The target was the ZW10 C-terminal helical domain-containing protein from Strongyloidea.

Target sequence: MANIVSFLLDSICDVILRMEDIRSVDADISADMVDTLLKELAPIFTVNGRSAIHEVCSTSYFRTKEIIFCLKGSLQSIDDRWCSAKGPLAQWLQPGEVRSLIKALFMNTEQRRQLLDSIF

Starting minibinder sequence: EEEEEEEEVESEAELIASFLSLAAKLKKILKENPDNDEAYKELKKKLAKFLKKFRRFLRRRAGRKAARKKKDEEEEKKKKKKKKKKK

Computed backbone of the complex, before any changes:
């Protein structure tokens, strides 16, 4: 049960992580779709009235949540959440994955370059 | 100008419909047949179809040519400005 949910989430997220370029409107669409999926699944994993999806599919769930954050976020918000490899983004995504998302989502500005240089 | 088939661009509505169908099938399996390996095989086939649509949707809309990527950079800058503006 949990394995198939994790496989599905990871497979969807892999599509996003491999894109070289994502338009902002498509990033919003992708984030909304995946967030909707998480909300649709949460009732199924409810134990005593609380959601347990984060316990059942923990790695895939949190990776998905962090990817949604990046899809909706700004360079500054991603920088804050990476927090010099100590924040939640760094707990669930590899530096290469975060760098790929930043490159796909944001134009090549000095701010982007500085952020990319700090993610390792 | 040809309609060479740059082919059908996956529409947002078609992608969302495919996604919702996938989600509905997953939910049904989890509620009714959580131990049914055949149902999971069917789900994985449906997932593969959705993933193909999703990749195509994102790739074509991204405008993979350099000129379109420069346009997308301007769109991202506008998105950043909108997020920083006080509305």
């Amino acid at each position: 049960m949990a394995n198939i949910v994790s496989f599905l989430l990871d497979s969807i997220c892999d599509v996003i992580l491999r894109m070289e370029d994502i338009r902002s409107v498509d990033a919003d669409i992708s984030a909304d779709m995946v967030d909707t999926l998480l909300k649709e699944l949460a009732p199924i994993f409810t134990v005593n009235g609380r959601s347990a999806i984060h316990e059942v599919c923990s790695t895939s769930y949190f990776r998905t949540k962090e990817i949604i954050f990046c899809l909706k976020g700004s360079l500054q918000s991603i920088d804050d959440r990476w927090c010099s490899a100590k924040g939640p983004l760094a707990q669930w995504l590899q530096p290469g994955e975060v760098r790929s998302l930043i490159k796909a989502l944001f134009m090549n500005t000095e701010q982007r370059r500085q952020l990319l240089d700090s993610i390792f | 100008e040809e309609e060479e088939e740059e082919e059908e661009v996956e529409s947002e509505a078609e992608l969302i419909a495919s996604f919702l169908s996938l989600a509905a099938k997953l939910k049904k399996i989890l509620k009714e047949n959580p131990d049914n390996d055949e149902a999971y095989k069917e789900l994985k086939k449906k997932l593969a179809k959705f993933l193909k649509k999703f990749r195509r949707f994102l790739r074509r809309r991204a405008g993979r040519k350099a000129a379109r990527k420069k346009k997308d950079e301007e769109e991202e800058k506008k998105k950043k400005k909108k997020k920083k503006k006080k509305k």

All structures and binding effects described here were computed by a model, and none was measured in an experiment.

The first step checked three binder edits in silico: lysine in place of Ile16, phenylalanine in place of Leu22 and leucine in place of Phe54. It looked like a large downgrade in predicted binding. Positions 16 and 22, on the binder's first helix, kept their partners. On its second helix, Phe54 had spanned target Val15, Ile16, Ser30 and Met33, whereas leucine reached only Val15, and the pose shifted. The smaller side chain may have left this mostly nonpolar patch underfilled. The starting design remained the parent sequence, the one on which further edits were made.

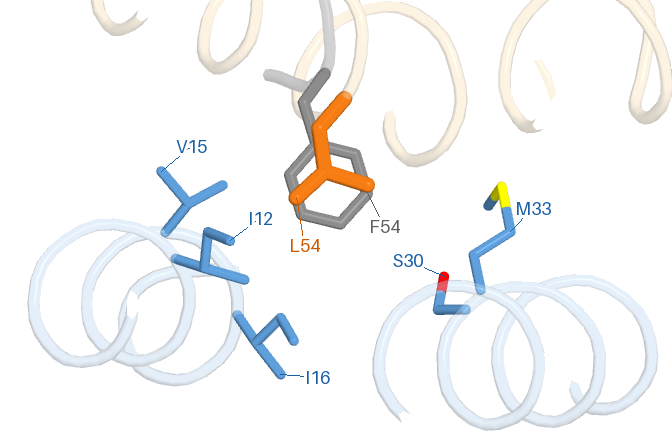
Leucine in place of binder Phe54, with the old side chain gray, the new one orange, and target Ile12, Val15, Ile16, Ser30 and Met33 blue. Only one of the repeated predictions is pictured each time, with dashes for its possible hydrogen bonds; the discussion ignores those that don't recur across predictions.

Once tyrosine stood in place of Leu51 and glycine in place of Ala62, the predicted interaction weakened sharply, and both edits were dropped. Leu51 had rested against target Ser11, Ile12 and Val15, and Ala62 against target Asp21. The variant could not be placed reliably, so crowding by tyrosine and loosening of the loop by glycine were only possibilities.

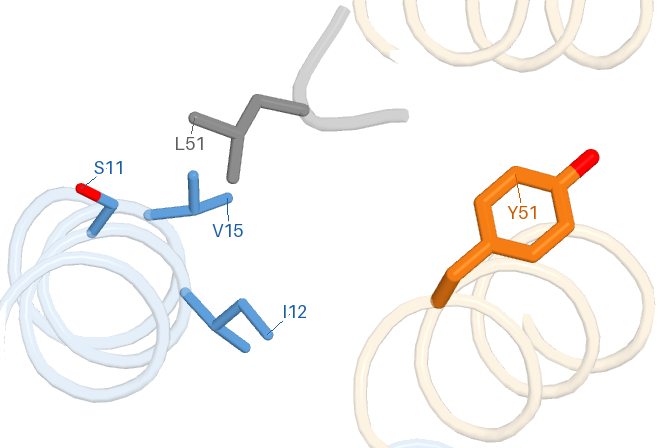
Tyrosine in place of binder Leu51, laid onto the earlier pose beside target Ser11, Ile12 and Val15.

If tyrosine went in place of Leu58 and methionine in place of Glu76, the prediction ran, binding would be far worse. Tyrosine kept leucine's contacts with target Met19 and Asp26, reached Ile22, and hydrogen-bonded to Ser30 and the Asp26 backbone. However, binder Phe50 lost target Ile12, and binder Leu51 lost target Val15. With position 76 off the interface, the bulky ring plausibly cost more in nearby packing than its hydrogen bonds repaid. Neither edit was kept.

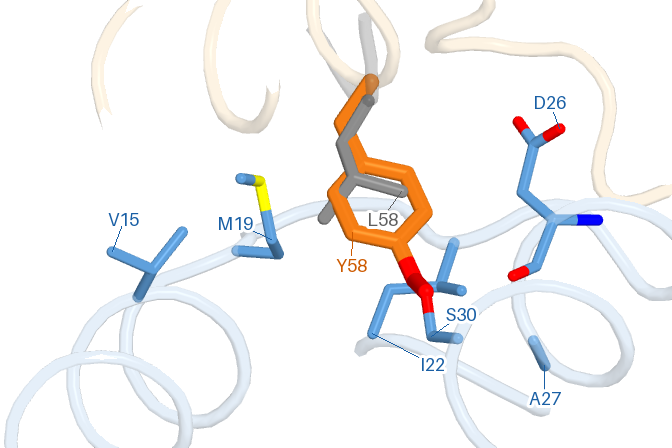
Tyrosine in place of binder Leu58, near target Met19, Ile22, Asp26 and Ser30.

The variant with phenylalanine in place of Tyr40, leucine in place of Arg59 and glutamate in place of Lys77 was annotated as roughly preserving predicted affinity. Phenylalanine still lay against target Ile4, suggesting that the hydroxyl was dispensable here. Position 59 only grazed target Met19 either way, and position 77 had no lasting partner. The parent sequence stayed unchanged.

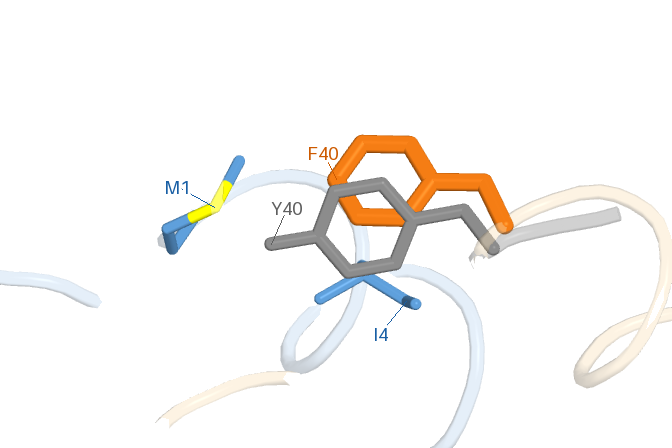
Phenylalanine in place of binder Tyr40, beside target Met1 and Ile4.

With leucine in place of Phe57 and glutamine in place of Glu73, one would have expected much weaker binding than from the parent sequence, which was retained. Phe57 had leaned on target Asp26, while Glu73 had made no stable contact. Loss of the ring was therefore the likelier cause, though no dependable pose emerged to show it.

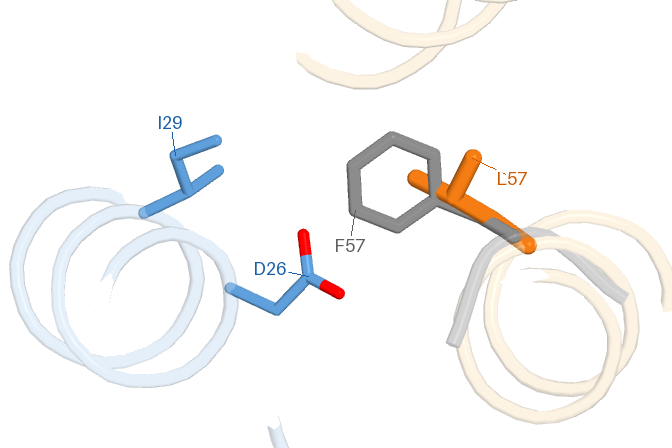
Leucine in place of binder Phe57, near target Asp26 and Ile29.

The note on methionine in place of both Leu26 and Leu30, with asparagine in place of Arg61, was that predicted affinity weakened. Met26 added target Ile4 and Leu8 to its contacts, but Met30 lost target Val5. Asn61 lay against target Arg23, removing a meeting of positive charges but also a salt bridge to target Asp26. Binder Ile16, Lys31 and Leu43 lost contacts too. No single edit could be blamed, and all were set aside.

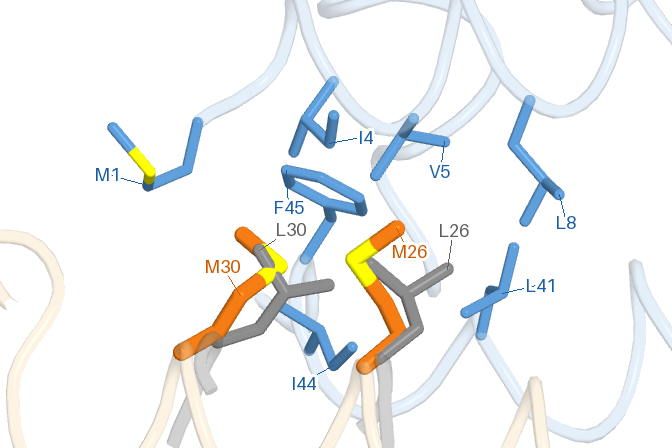
Methionines in place of binder Leu26 and Leu30, among target Met1, Ile4, Val5, Leu8, Leu41, Ile44 and Phe45.

The next step checked leucine in place of Lys31 and methionine in place of both Leu43 and Ala62, which looked like an upgrade in computed binding. Leu31 still met target Ile44, and Met43 target Ile4, while Met62 left target Asp21 and brushed Arg23. Binder Leu26, Pro34 and Phe57 gained target Ile4, Met1 and Ile29, respectively, although some other packing was lost. Leucine may have suited the nonpolar Ile44 better than a charged lysine, but the credit could not be divided. All three edits entered the parent sequence.

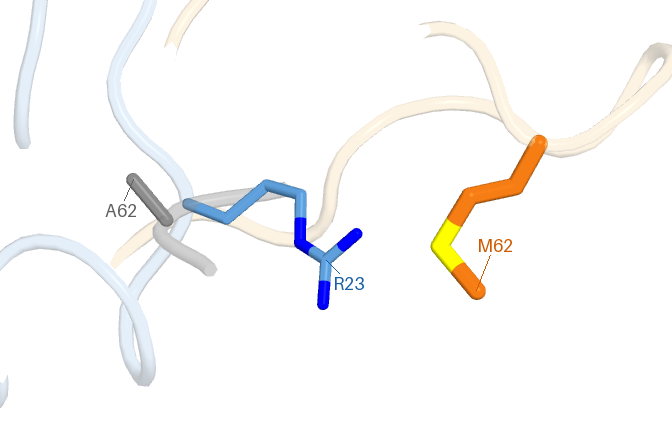
Methionine in place of binder Ala62 near target Arg23, with the old binder laid onto the new pose.

Once isoleucine was introduced in place of Ala23 and tyrosine in place of Leu58, the modelled interaction weakened greatly, and the pair was discarded. Ala23 had scarcely reached target Leu37, whereas isoleucine pressed against both Leu37 and Glu40. Tyr58 formed the same hydrogen bonds as before, and again packing suffered elsewhere, now at binder Leu30, Met43 and Phe57. The repetition cast suspicion on the tyrosine.

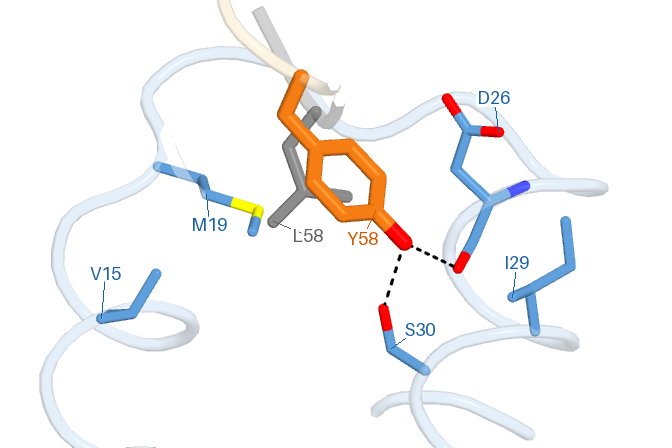
Tyrosine in place of binder Leu58, with target Val15, Met19, Asp26, Ile29 and Ser30.

If phenylalanine was put in place of Leu31 and serine in place of Leu58, the binder was predicted to bind far worse. No trustworthy pose was found, and the edits went no further. Small, polar serine probably could not cover target Met19 as leucine had, though a poor fit of phenylalanine against target Ile44 was also possible.

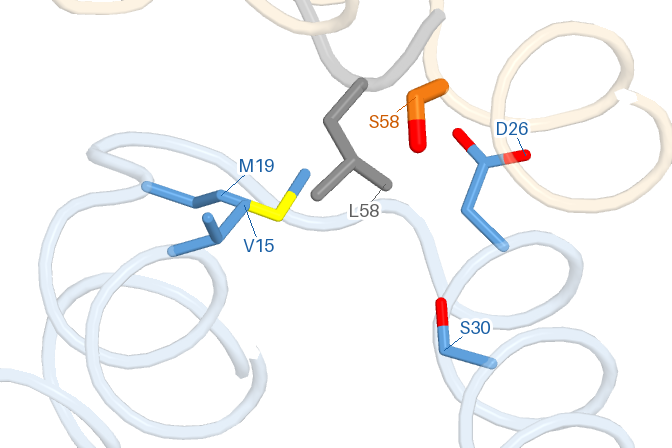
Serine in place of binder Leu58, near target Val15, Met19, Asp26 and Ser30.

A variant with lysine back in place of Leu31, isoleucine in place of Lys69 and tyrosine in place of Asp72 was annotated as strongly lowering predicted affinity. Lys31 still touched target Ile44, and neither loop position held a steady contact before or after, but binder Phe19 lost target Ile12. This fitted a preference for leucine at position 31, although the contacts did not explain so large a drop. The parent sequence stood.

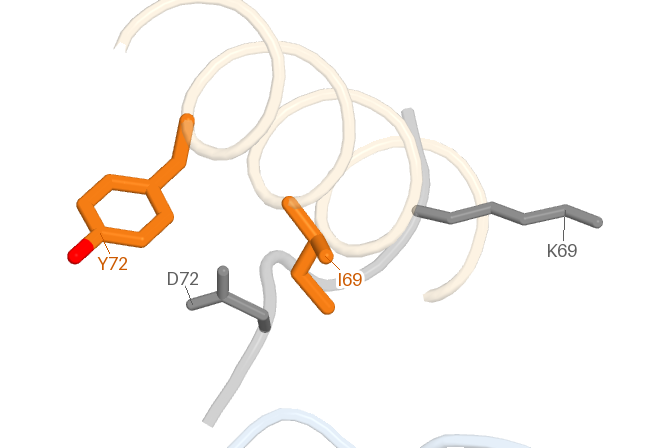
Isoleucine in place of binder Lys69 and tyrosine in place of Asp72, with the old binder laid onto the new pose and no target residue near enough to draw.

Given phenylalanine in place of Leu20 and arginine in place of Lys27, the binder was expected to hold the target more weakly than the parent sequence did. Phe20 made fuller contact with target Thr36, but Arg27 kept only target Ile44 and lost Glu40. Conserving the charge had not conserved the contact, which may have mattered. Neither edit was carried forward.

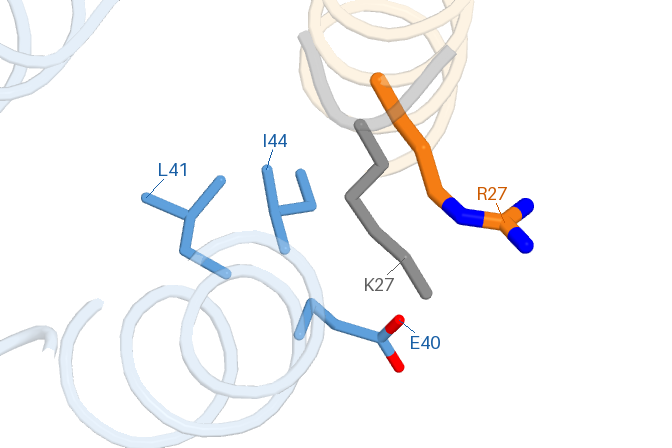
Arginine in place of binder Lys27, beside target Glu40, Leu41 and Ile44.

For lysine in place of Arg60, glycine in place of Lys70 and aspartate in place of Glu73, the note was weaker computed affinity, so the parent sequence remained. Arg60 had formed a salt bridge with target Asp26 despite lying near the positive target Arg23. Lysine held no lasting contact, and the pose shifted. The lost bridge was a plausible cause, though the other edits, both off the interface, could have altered the backbone.

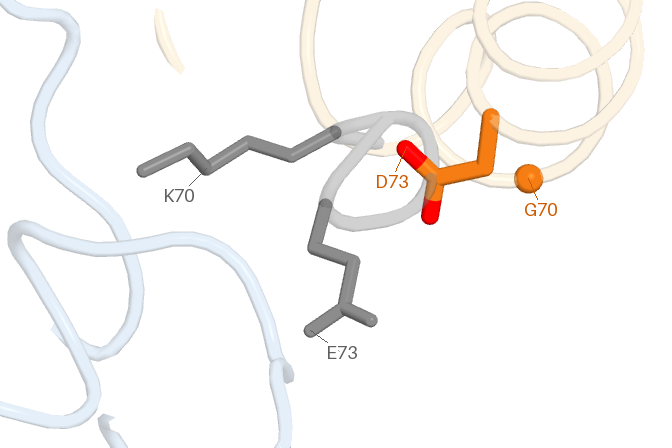
Glycine in place of binder Lys70 and aspartate in place of Glu73, with the old binder laid onto the new pose and no target residue within drawing range.

Checked in silico, serine in place of Tyr40, alanine in place of Lys70 and glycine in place of Glu73 looked like a downgrade in predicted binding. Tyr40 had covered target Ile4 and hydrogen-bonded to the backbone of target Met1. Serine merely skimmed Met1, and the binder took a different pose. Since phenylalanine had been tolerated, the ring seemed the useful part, though glycine might also have destabilized the third helix. The edits were dropped.

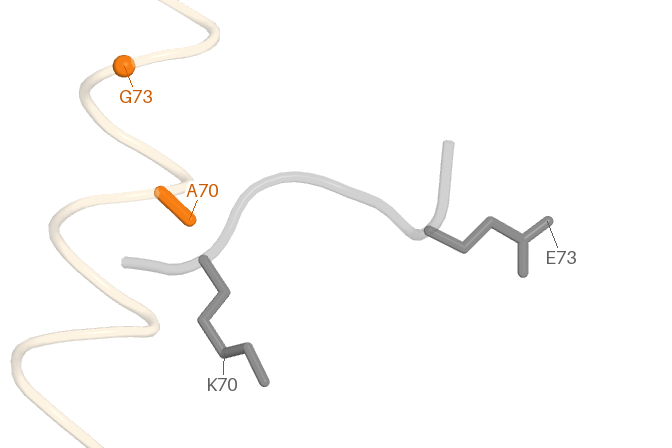
Alanine in place of binder Lys70 and glycine in place of Glu73, with the old binder laid onto the new pose and no target residue close enough to show.

Once isoleucine was introduced in place of both Ala23 and Leu47, the predicted interaction strengthened, and both edits joined the parent sequence. Ile23 again reached target Leu37 and Glu40, while Ile47 kept target Phe7 and Leu8 and added Ile4. Among other adjustments, binder Phe50 gained target Met33 as binder Ile16 lost it. Fuller nonpolar packing was a likely reason, though neither edit was tested alone. The result also suggested that Ile23 had earlier been held back by Tyr58.

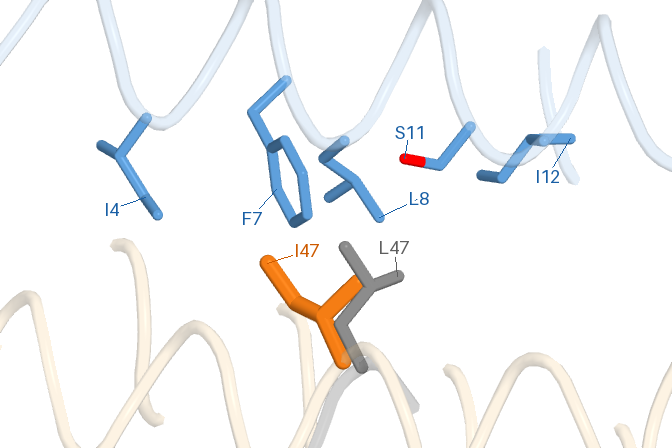
Isoleucine in place of binder Leu47, among target Ile4, Phe7, Leu8, Ser11 and Ile12.

If methionine went in place of both Ile47 and Phe50, with aspartate in place of Glu76, binding was predicted to be far worse. Met47 kept the same partners, but Met50 lost target Met33, and Asp76 gave up a faint touch on target Met107. Binder Tyr40 and Leu58 also lost some packing. A flexible chain may have been a poor substitute for the broad ring at position 50. None of these edits was kept.

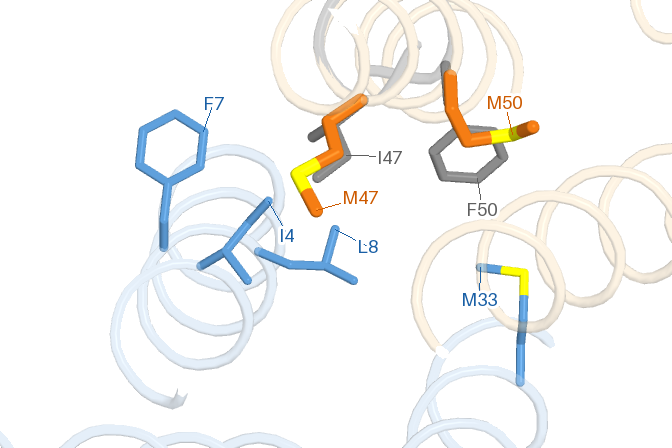
Methionines in place of binder Ile47 and Phe50, with target Ile4, Phe7, Leu8 and Met33.

The variant with lysine in place of Glu6, glycine in place of Arg61 and aspartate in place of Lys79 was annotated as leaving predicted affinity about the same, and was not adopted. Positions 6 and 79 lay off the interface. Arg61 by now only grazed target Arg23, as did glycine, so there was probably little to lose. A new backbone hydrogen bond between binder Lys70 and target Met107 brought no evident benefit.

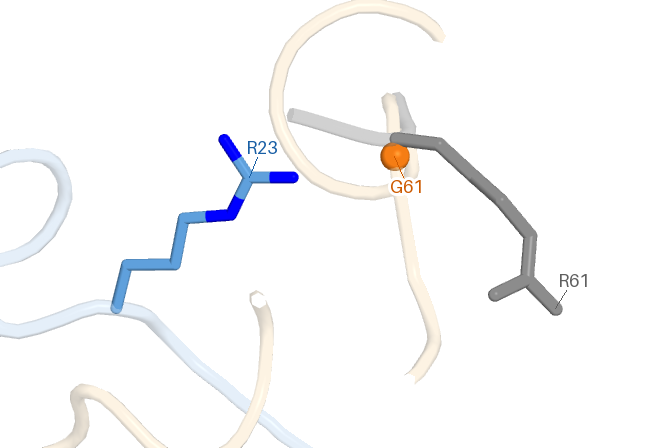
Glycine in place of binder Arg61, near target Arg23.

The best design overall carried Ile23, Leu31, Met43, Ile47 and Met62. It was predicted to bind far better than the starting design, with a confidently modelled interface.

Final sequence: EEEEEEEEVESEAELIASFLSLIAKLKKILLENPDNDEAYKEMKKKIAKFLKKFRRFLRRRMGRKAARKKKDEEEEKKKKKKKKKKK

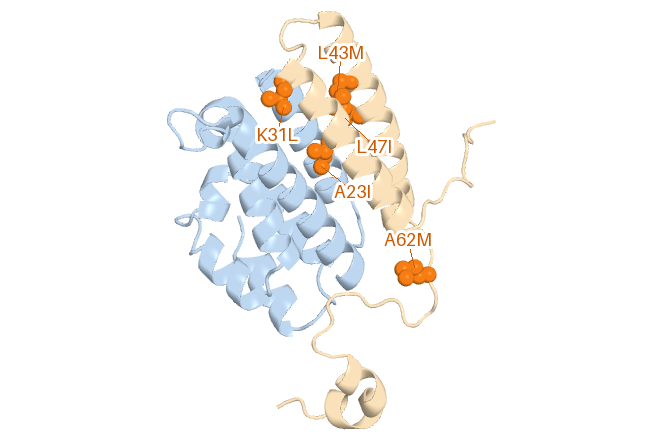
The final complex, with the target pale blue, the binder pale orange and the side chains that differ from the start as orange spheres.

The predictions favored a largely nonpolar face spread over two binder helices. On the first, that meant aromatic Phe19 against target Ile12, Met33 and Leu37, branched Ile23 against target Leu37, and leucines at 26, 30 and 31 over target Met1, Ile4, Leu41 and Ile44. On the second, it meant a ring at 40 with Met43 and Ile47 around target Ile4, leucines at 51 and 58 against target Ile12 and Met19, and phenylalanines at 50, 54 and 57 over target Val15, Ile16, Ile29 and Met33. Salt bridges from binder Lys27 to target Glu40 and from binder Arg60 to target Asp26 completed the interface.

Although edits always came in groups, the predictions argued against giving up those rings, putting tyrosine at 51 or 58 or serine at 58, and swapping lysine and arginine at the salt bridges. They favored modest nonpolar adjustments over new hydrogen bonds that came at the expense of neighboring packing.